Editing a minibinder against cytidine deaminase

The target is cytidine deaminase from Pseudomonadota.

Target sequence: MSLKSAALTVRENAHAPYSRFKVGAAIRGASGVVYAGCNVENIAYPEGTCAEAGAIAAMVAAGETRLSEVYVVADSPAPVPPCGGCRQKLAEFGDPDVVVTMANLDGVETAMTIGQLLPGAFGAAHMDKG

Starting binder sequence: GPMDYDDEAYEMMDKYGDFFYEKLKPMMDDMGIMDDEDKMDLMMFWMYHKYIGFYDMEAVMKFMEYLYEEKGFTEDQMMKFYNMLHFPMV

Computed backbone of the complex, before any changes:
Amino acid sequence: MSLKSAALTVRENAHAPYSRFKVGAAIRGASGVVYAGCNVENIAYPEGTCAEAGAIAAMVAAGETRLSEVYVVADSPAPVPPCGGCRQKLAEFGDPDVVVTMANLDGVETAMTIGQLLPGAFGAAHMDKG
Amino acid sequence: GPMDYDDEAYEMMDKYGDFFYEKLKPMMDDMGIMDDEDKMDLMMFWMYHKYIGFYDMEAVMKFMEYLYEEKGFTEDQMMKFYNMLHFPMV
Repeated sequence: MSLKSAALTVRENAHAPYSRFKVGAAIRGASGVVYAGCNVENIAYPEGTCAEAGAIAAMVAAGETRLSEVYVVADSPAPVPPCGGCRQKLAEFGDPDVVVTMANLDGVETAMTIGQLLPGAFGAAHMDKG
Repeated sequence: GPMDYDDEAYEMMDKYGDFFYEKLKPMMDDMGIMDDEDKMDLMMFWMYHKYIGFYDMEAVMKFMEYLYEEKGFTEDQMMKFYNMLHFPMV
């Protein structure tokens, strides 16, 4: 299954009553298996989780801890990059050269690596040592 | 304004500002923030924090002081805005 197809499908299930902004994410584990997740908002806002976190949780629950590719899709006027917290979550499980594709529902895509998403951070390359 | 935003922040505002304003408006209304200029200040800082200065806690403290001292936000409003900064969206 393609990451794009998985992300689009899971996005439809997002629980986003507060923002009405539904996000789907798909990641490829080192095994080649695709894992998907969507955002889950909470009335206590800090208790919500992003789509990328959901995909990572599925991957880790299956016994994998390395991701090799990321696809994120949302209904936005242009592809929206992950927020800083989500960038950090991806960096925990993926090398700096892992490609993150960001898309909207009109089919516009842009891509950045995890290393590009966390530029200028002390040890962007050092984040691999974990 | 209260923050010295860089060019990247203003570029994001041009590209995504209307979109994020509409997504965050219900939360800002729920906080009791009715003034559109105040909403724009909150959304601008939210966007800066989420996408540009996400490790910049000095900026958070400076903006929270601005809300309290200059805009007269209540402690309840400031707590709710701080919670909104931790709202995961993308």

Every structure and every effect on binding described here comes from computation, not experiment.

Trial 1. K23M/M27F/K50V/F87R edits the starting design, our first baseline. In binder helix 1, K23 hydrogen-bonds to the backbone of target R20, and M27 rests on target Y18, S19 and Y45. K50 in helix 2 meets target C83 and G84, while F87 in the tail touches target S19, E41 and Y45. The variant's predicted affinity is far lower than the baseline's. No reliable bound structure emerges, so the loss cannot be traced to any one edit.

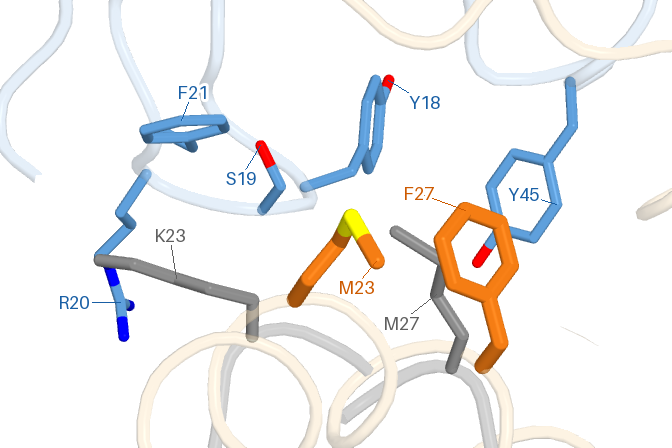
K23M and M27F overlaid on the baseline pose near target Y18, S19, R20, F21 and Y45, with old side chains gray, new ones orange and target residues blue. Dashes in these pictures mark polar contacts in a single prediction; the discussion ignores those that don't recur across predictions.

Trial 2. F54H changes a binder loop residue that lies against target G84, R87 and L118. The edit is predicted to make binding weaker. Histidine keeps target G84 and hydrogen-bonds to the backbone of neighboring G85, but gives up R87 and L118. A new polar bond probably cannot replace the packing of a larger, more hydrophobic ring.

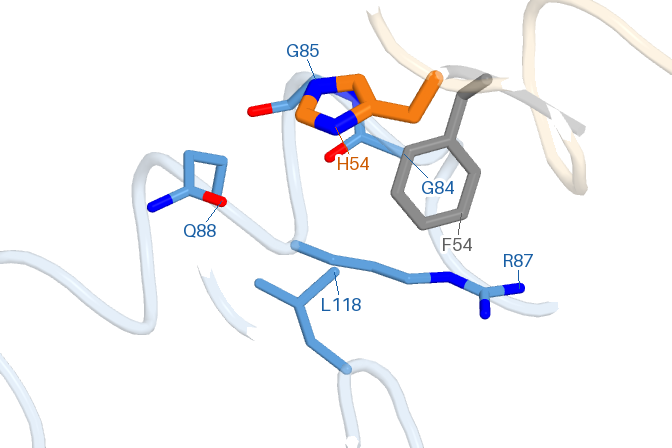
F54H beside target G84, G85, R87 and L118.

Trial 3. Y51M/F54Y/F87T/M89L alters binder Y51, which lies in helix 2 along target V80 through C83, and M89, a tail residue touching target F21. It also replaces the binder rings facing target L118 and Y45. In this binder, the combination is expected to reduce binding sharply. The modelled complex is too uncertain to explain why, though losing aromatic surface at binder positions 51 and 87 may contribute.

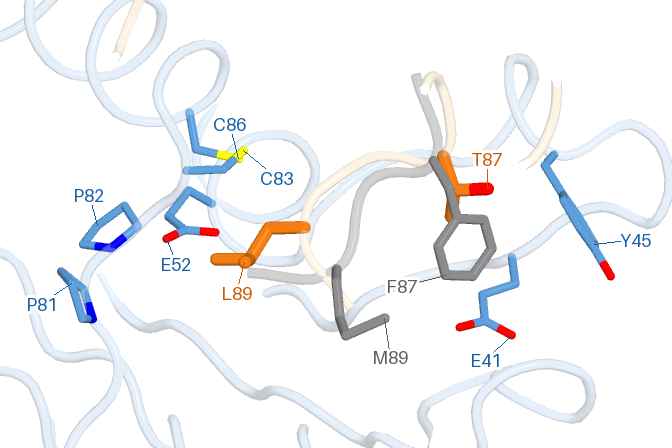
M89L and F87T with target E41, Y45, E52 and P81 through C83.

Trial 4. Y51L/P88F replaces the same tyrosine along with the binder's tail proline, which sits on target G48, T49 and C50. Predicted affinity is lower than the baseline's. Binder L51 retains a backbone hydrogen bond to target R87 but loses the tyrosine's packing, and binder F88 only grazes target E41. Either loss could matter: leucine may be too small for its site, and phenylalanine too bulky for the proline's.

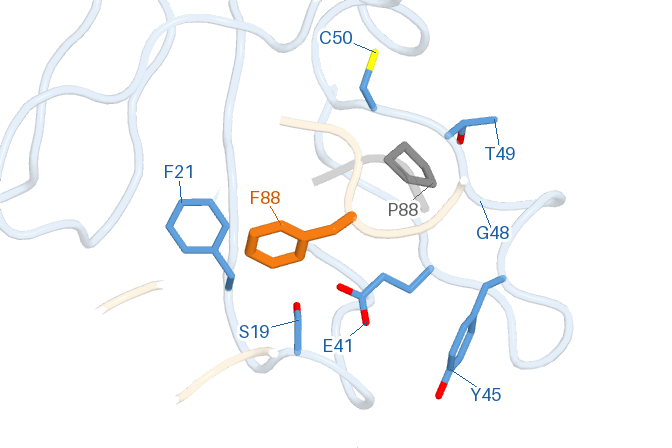
P88F near target E41, G48, T49 and C50.

Trial 5. F54H/V90M pairs the loop histidine with an edit to the binder's terminal valine, which touches target F21 and V80 and bonds backbone to backbone with target C83. The pair makes computed binding much weaker, and the binder has no dependable placement. Since F54H alone costs less, the longer methionine probably adds a penalty of its own.

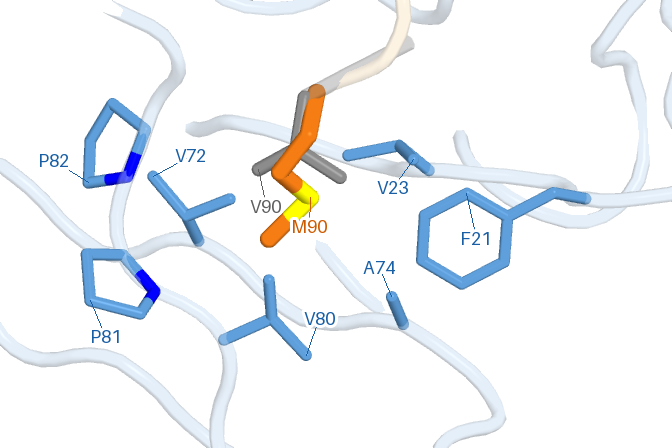
V90M among target F21, V23, V72 and V80.

Trial 6. F87M swaps the tail ring that contacts target S19, E41 and Y45 for a flexible hydrophobic chain. In this binder, F87M boosts predicted binding. Methionine keeps target E41 and Y45, while binder Y16, F20 and K23 gain packing against target P81, V80 and R20, respectively. The slimmer side chain may let helix 1 settle closer. This variant becomes the baseline.

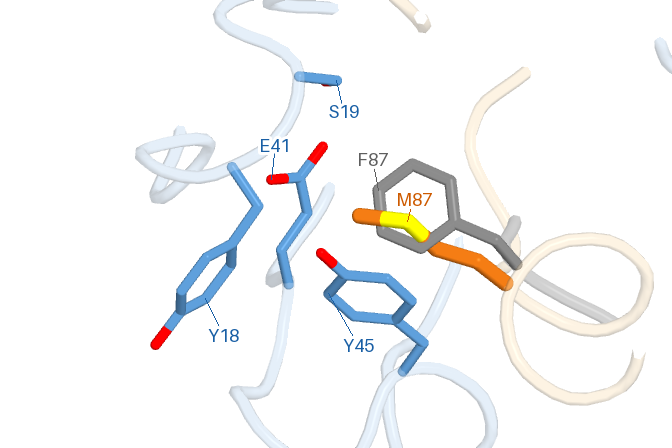
F87M beside target Y18, S19, E41 and Y45.

Trial 7. M27Q puts an amide in helix 1, where methionine rests on target Y18, S19 and Y45. The variant's modelled affinity is lower than the baseline's. Glutamine hydrogen-bonds to the backbone of target Y18 and still touches Y45, but binder M84 loses target Y45 and binder M87 loses target E41. Methionine likely supports a hydrophobic cluster that a polar residue loosens.

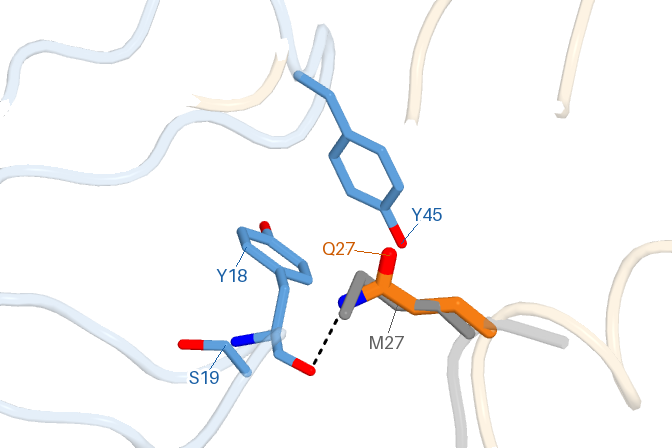
M27Q facing target Y18, S19 and Y45.

Trial 8. K50V/H86Y/M87E/P88N changes binder K50, beside target C83 and G84, and a run from helix 4 into the tail that covers target E41, Y45, P46 and G48 through C50. These edits are predicted to make binding far weaker. There is no trustworthy arrangement to inspect, but turning binder positions 87 and 88 polar may hurt, especially with a negative charge near target E41.

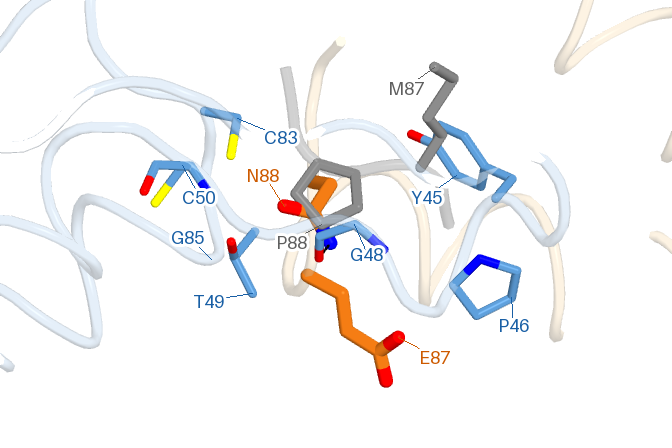
P88N and M87E with target Y45, P46 and G48 through C50.

Trial 9. F19I/F54I trades rings for branched side chains. Binder F19, in helix 1, touches target F21, D75, S76 and P77, while binder F54 now rests on target G84. Here the pair reduces expected binding. Binder I54 keeps that contact, but I19 shifts to target P77 and V80, and binder Y16 loses target A78 and P79, including its hydrogen bond. The ring at 19 may help position helix 1, although neither edit is tested alone.

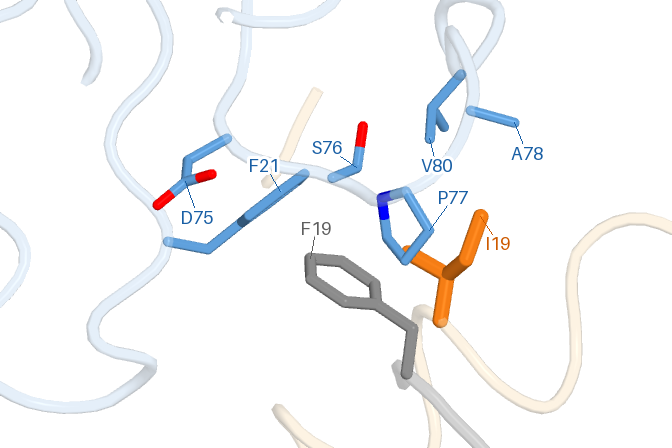
F19I near target F21, D75, S76, P77 and V80.

Trial 10. K23A/I52W trims the binder lysine that packs against target R20 and F21 and bonds to the R20 backbone. It also enlarges I52 in helix 2, which has no lasting target contact. Computed affinity falls below the baseline's. Alanine merely brushes target Y18 and S19, and tryptophan finds no steady partner. Losing the lysine's reach and hydrogen bond is a plausible cause, though W52 could also disturb the binder's fold.

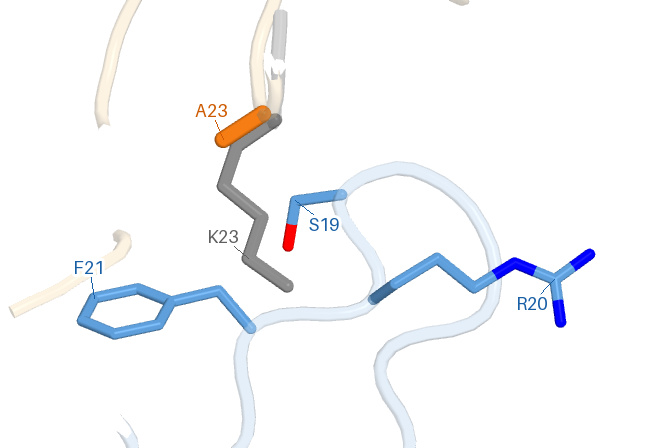
K23A beside target S19, R20 and F21.

Trial 11. E8L/Y16L/F20M/K23Y reworks binder helix 1. E8 has no regular target partner, Y16 lies along target A78 through P81, F20 touches target F21 and V80, and K23 holds target R20. The set makes predicted binding weaker. Binder L8 reaches target M112, but L16 and Y23 lack the hydrogen bonds to the backbones of target P79 and R20, and binder M20 hardly meets target V80. The added packing apparently does not cover these losses.

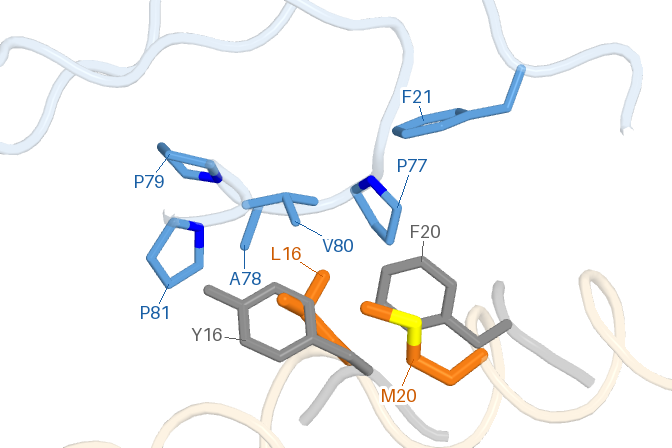
Y16L and F20M along target F21 and P77 through P81.

Trial 12. Y51W/F54W enlarges the binder rings that lie on target P81 through C83 and on G84, respectively. In this binder, the pair is predicted to boost binding. W51 keeps the tyrosine's hydrogen bond to the backbone of target P81 and covers V80, P81 and C83, while W54 spans target G84 and L118. Binder K23 also gains a salt bridge to target D75. Broader rings probably fit this surface better, though their separate contributions are unknown. Both edits enter the baseline.

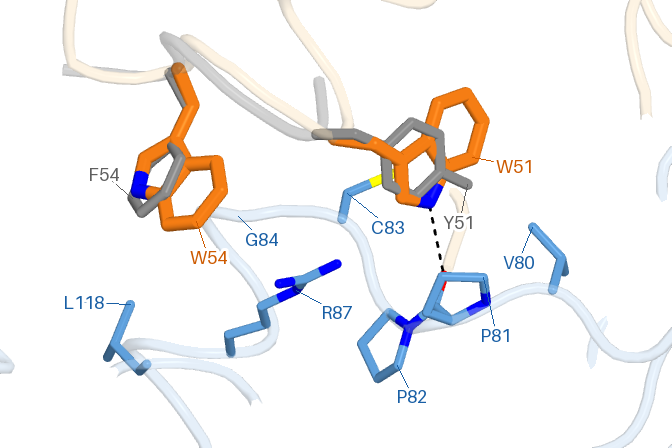
Y51W and F54W with target V80 through G84, R87 and L118.

Trial 13. K15M/N83D/H86F/M87F edits binder K15, which skims target P77 and A78, and N83 and H86 in helix 4, which together cover target Y45 and P46. It also restores phenylalanine beside target E41. Predicted affinity is far below the baseline's. Binder D83 loses target Y45, and binder K23 loses its salt bridge and its packing on target R20. Undoing F87M likely contributes, given trial 6, but the other edits may share the blame.

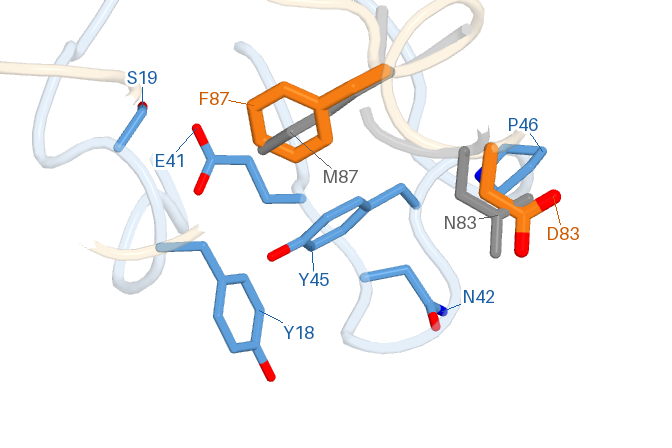
M87F and N83D near target S19, E41, Y45 and P46.

Trial 14. L24F/P26D changes helix 1 residues that make no consistent contact with the target. The pair leaves modelled binding about the same. Binder F24 reaches target S19, while D26 stays off the interface. The extra contact seems to be worth little, and the baseline is unchanged.

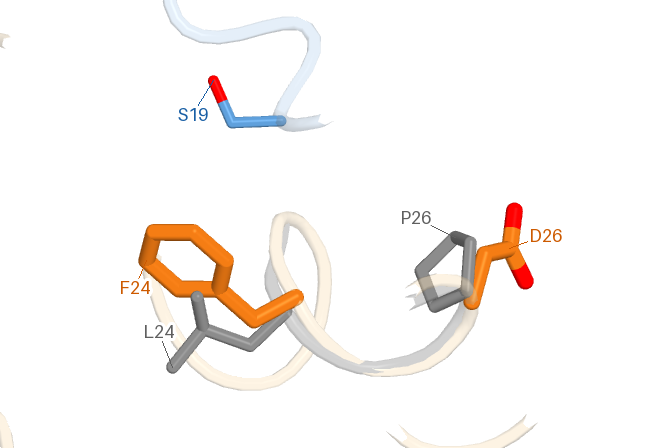
P26D and L24F with target S19.

Trial 15. L24F/P26D/Y55D/N83D repeats that pair and adds aspartates at binder Y55, a loop residue grazing target Q88, and binder N83, which lies on target Y45 and P46. In this binder, the combination boosts computed binding. D83 keeps the asparagine's partners, D55 has no stable contact, F24 again meets target S19, and binder K15 settles onto target A78. Trial 14 suggests that one or both added aspartates matter, but the contacts do not show why. All four edits join the baseline.

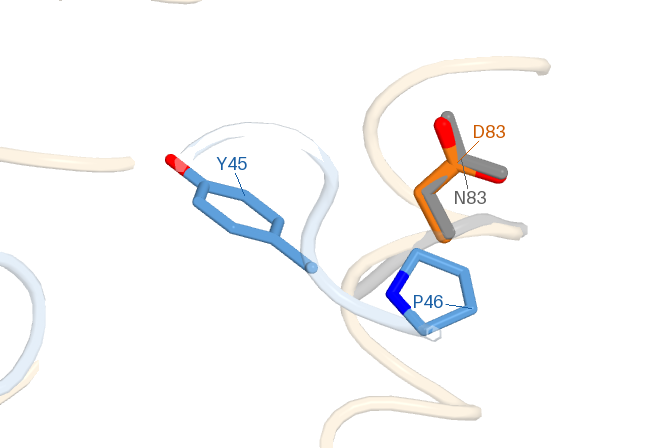
N83D beside target Y45 and P46.

Trial 16. W54L/P88Q replaces the binder tryptophan now spanning target G84, R87 and L118, and the proline against target P46 and G48 through C50. The variant's expected affinity is lower than the baseline's. Leucine reaches only target G84. Glutamine hydrogen-bonds to target K89 but loses P46 and G48. As in trial 2, a new polar bond seems a poor trade for close packing.

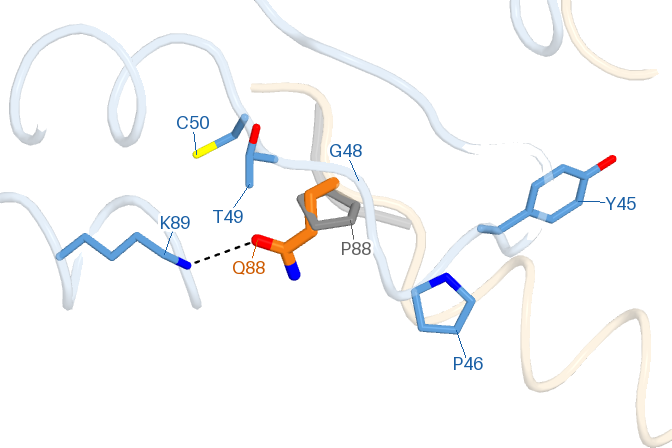
P88Q with target P46, G48, T49, C50 and K89.

Trial 17. F20Y/W51S/D83N/P88S edits binder F20, on target F21; W51, on target V80, P81 and C83; D83, on target Y45 and P46; and the same tail proline. The set is predicted to make binding much weaker. Binder Y20 keeps its partner, but S51 only brushes target R87, N83 loses target Y45, and S88 holds just target T49 and C50. The small, polar serines probably leave too much surface uncovered, although no edit is isolated.

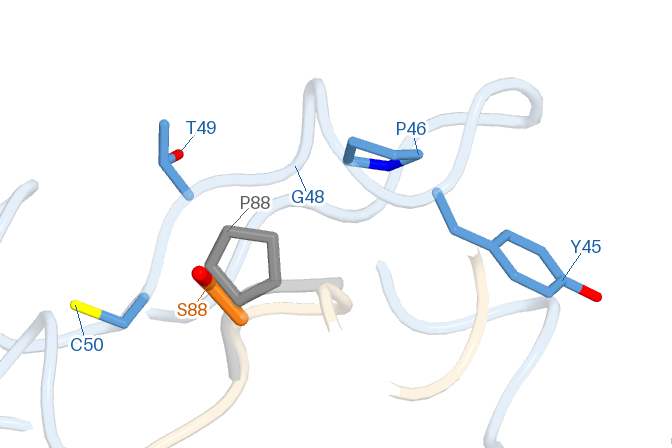
P88S near target Y45, P46 and G48 through C50.

Trial 18. F19N/M31A/M87V/V90M changes binder F19, against target F21 and D75 through P77, and binder M31, lightly touching target Y45. In the tail, M87 meets target E41 and Y45, and V90 meets target F21 and V23. In this binder, the edits greatly reduce predicted binding. No credible bound structure is available to explain the drop, though trials 5 and 9 cast suspicion on V90M and on losing the ring at 19.

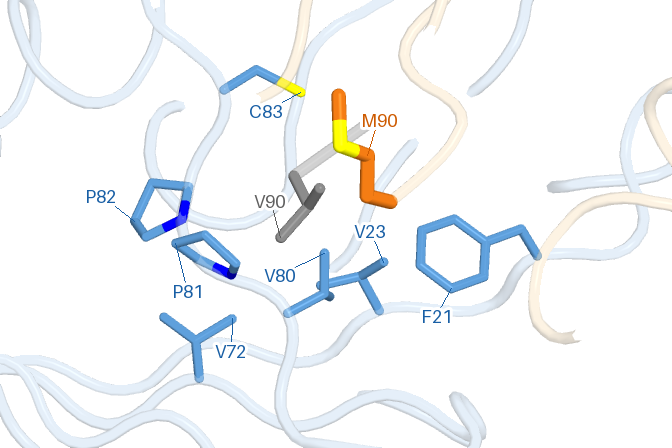
V90M overlaid on the baseline pose among target F21, V23, V80 and C83.

The best design is the one from trial 15. It carries L24F/P26D/Y51W/F54W/Y55D/N83D/F87M relative to the start, is predicted to bind far better, and has a confidently modelled interface.

Final binder sequence: GPMDYDDEAYEMMDKYGDFFYEKFKDMMDDMGIMDDEDKMDLMMFWMYHKWIGWDDMEAVMKFMEYLYEEKGFTEDQMMKFYDMLHMPMV

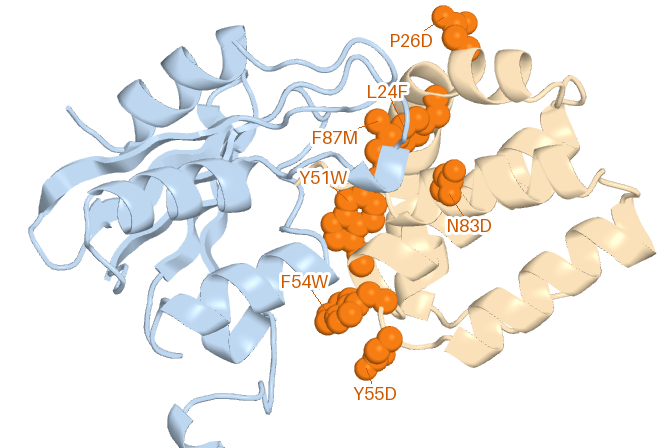
The whole final complex, with the target pale blue, the binder pale orange and side chains that differ from the start as orange spheres.

Against this target, the predictions favor broad hydrophobic packing secured by hydrogen bonds to the target's backbone. In binder helix 1, that means aromatic Y16 and F19 along the target's D75 to V80 loop, a long, positive K23 reaching target R20 and D75, and a hydrophobic M27 beside target Y45. At binder positions 51 and 54, they favor large rings, with paired tryptophans doing best against target V80 through G84, R87 and L118.

In the binder's tail, the predictions prefer flexible methionine to phenylalanine at 87, proline at 88 against target G48 through C50, and compact valine at 90 beside target F21 and V23. The evidence is cleanest at binder positions 27, 54 and 87, where single edits are tested. The rest, including the possible value of aspartate at 55 or 83, is inferred from combinations. The changes to avoid, by these predictions, are shrinking the central aromatic residues, replacing the tail proline, lengthening the terminal valine, and giving up hydrophobic packing for a new side-chain hydrogen bond.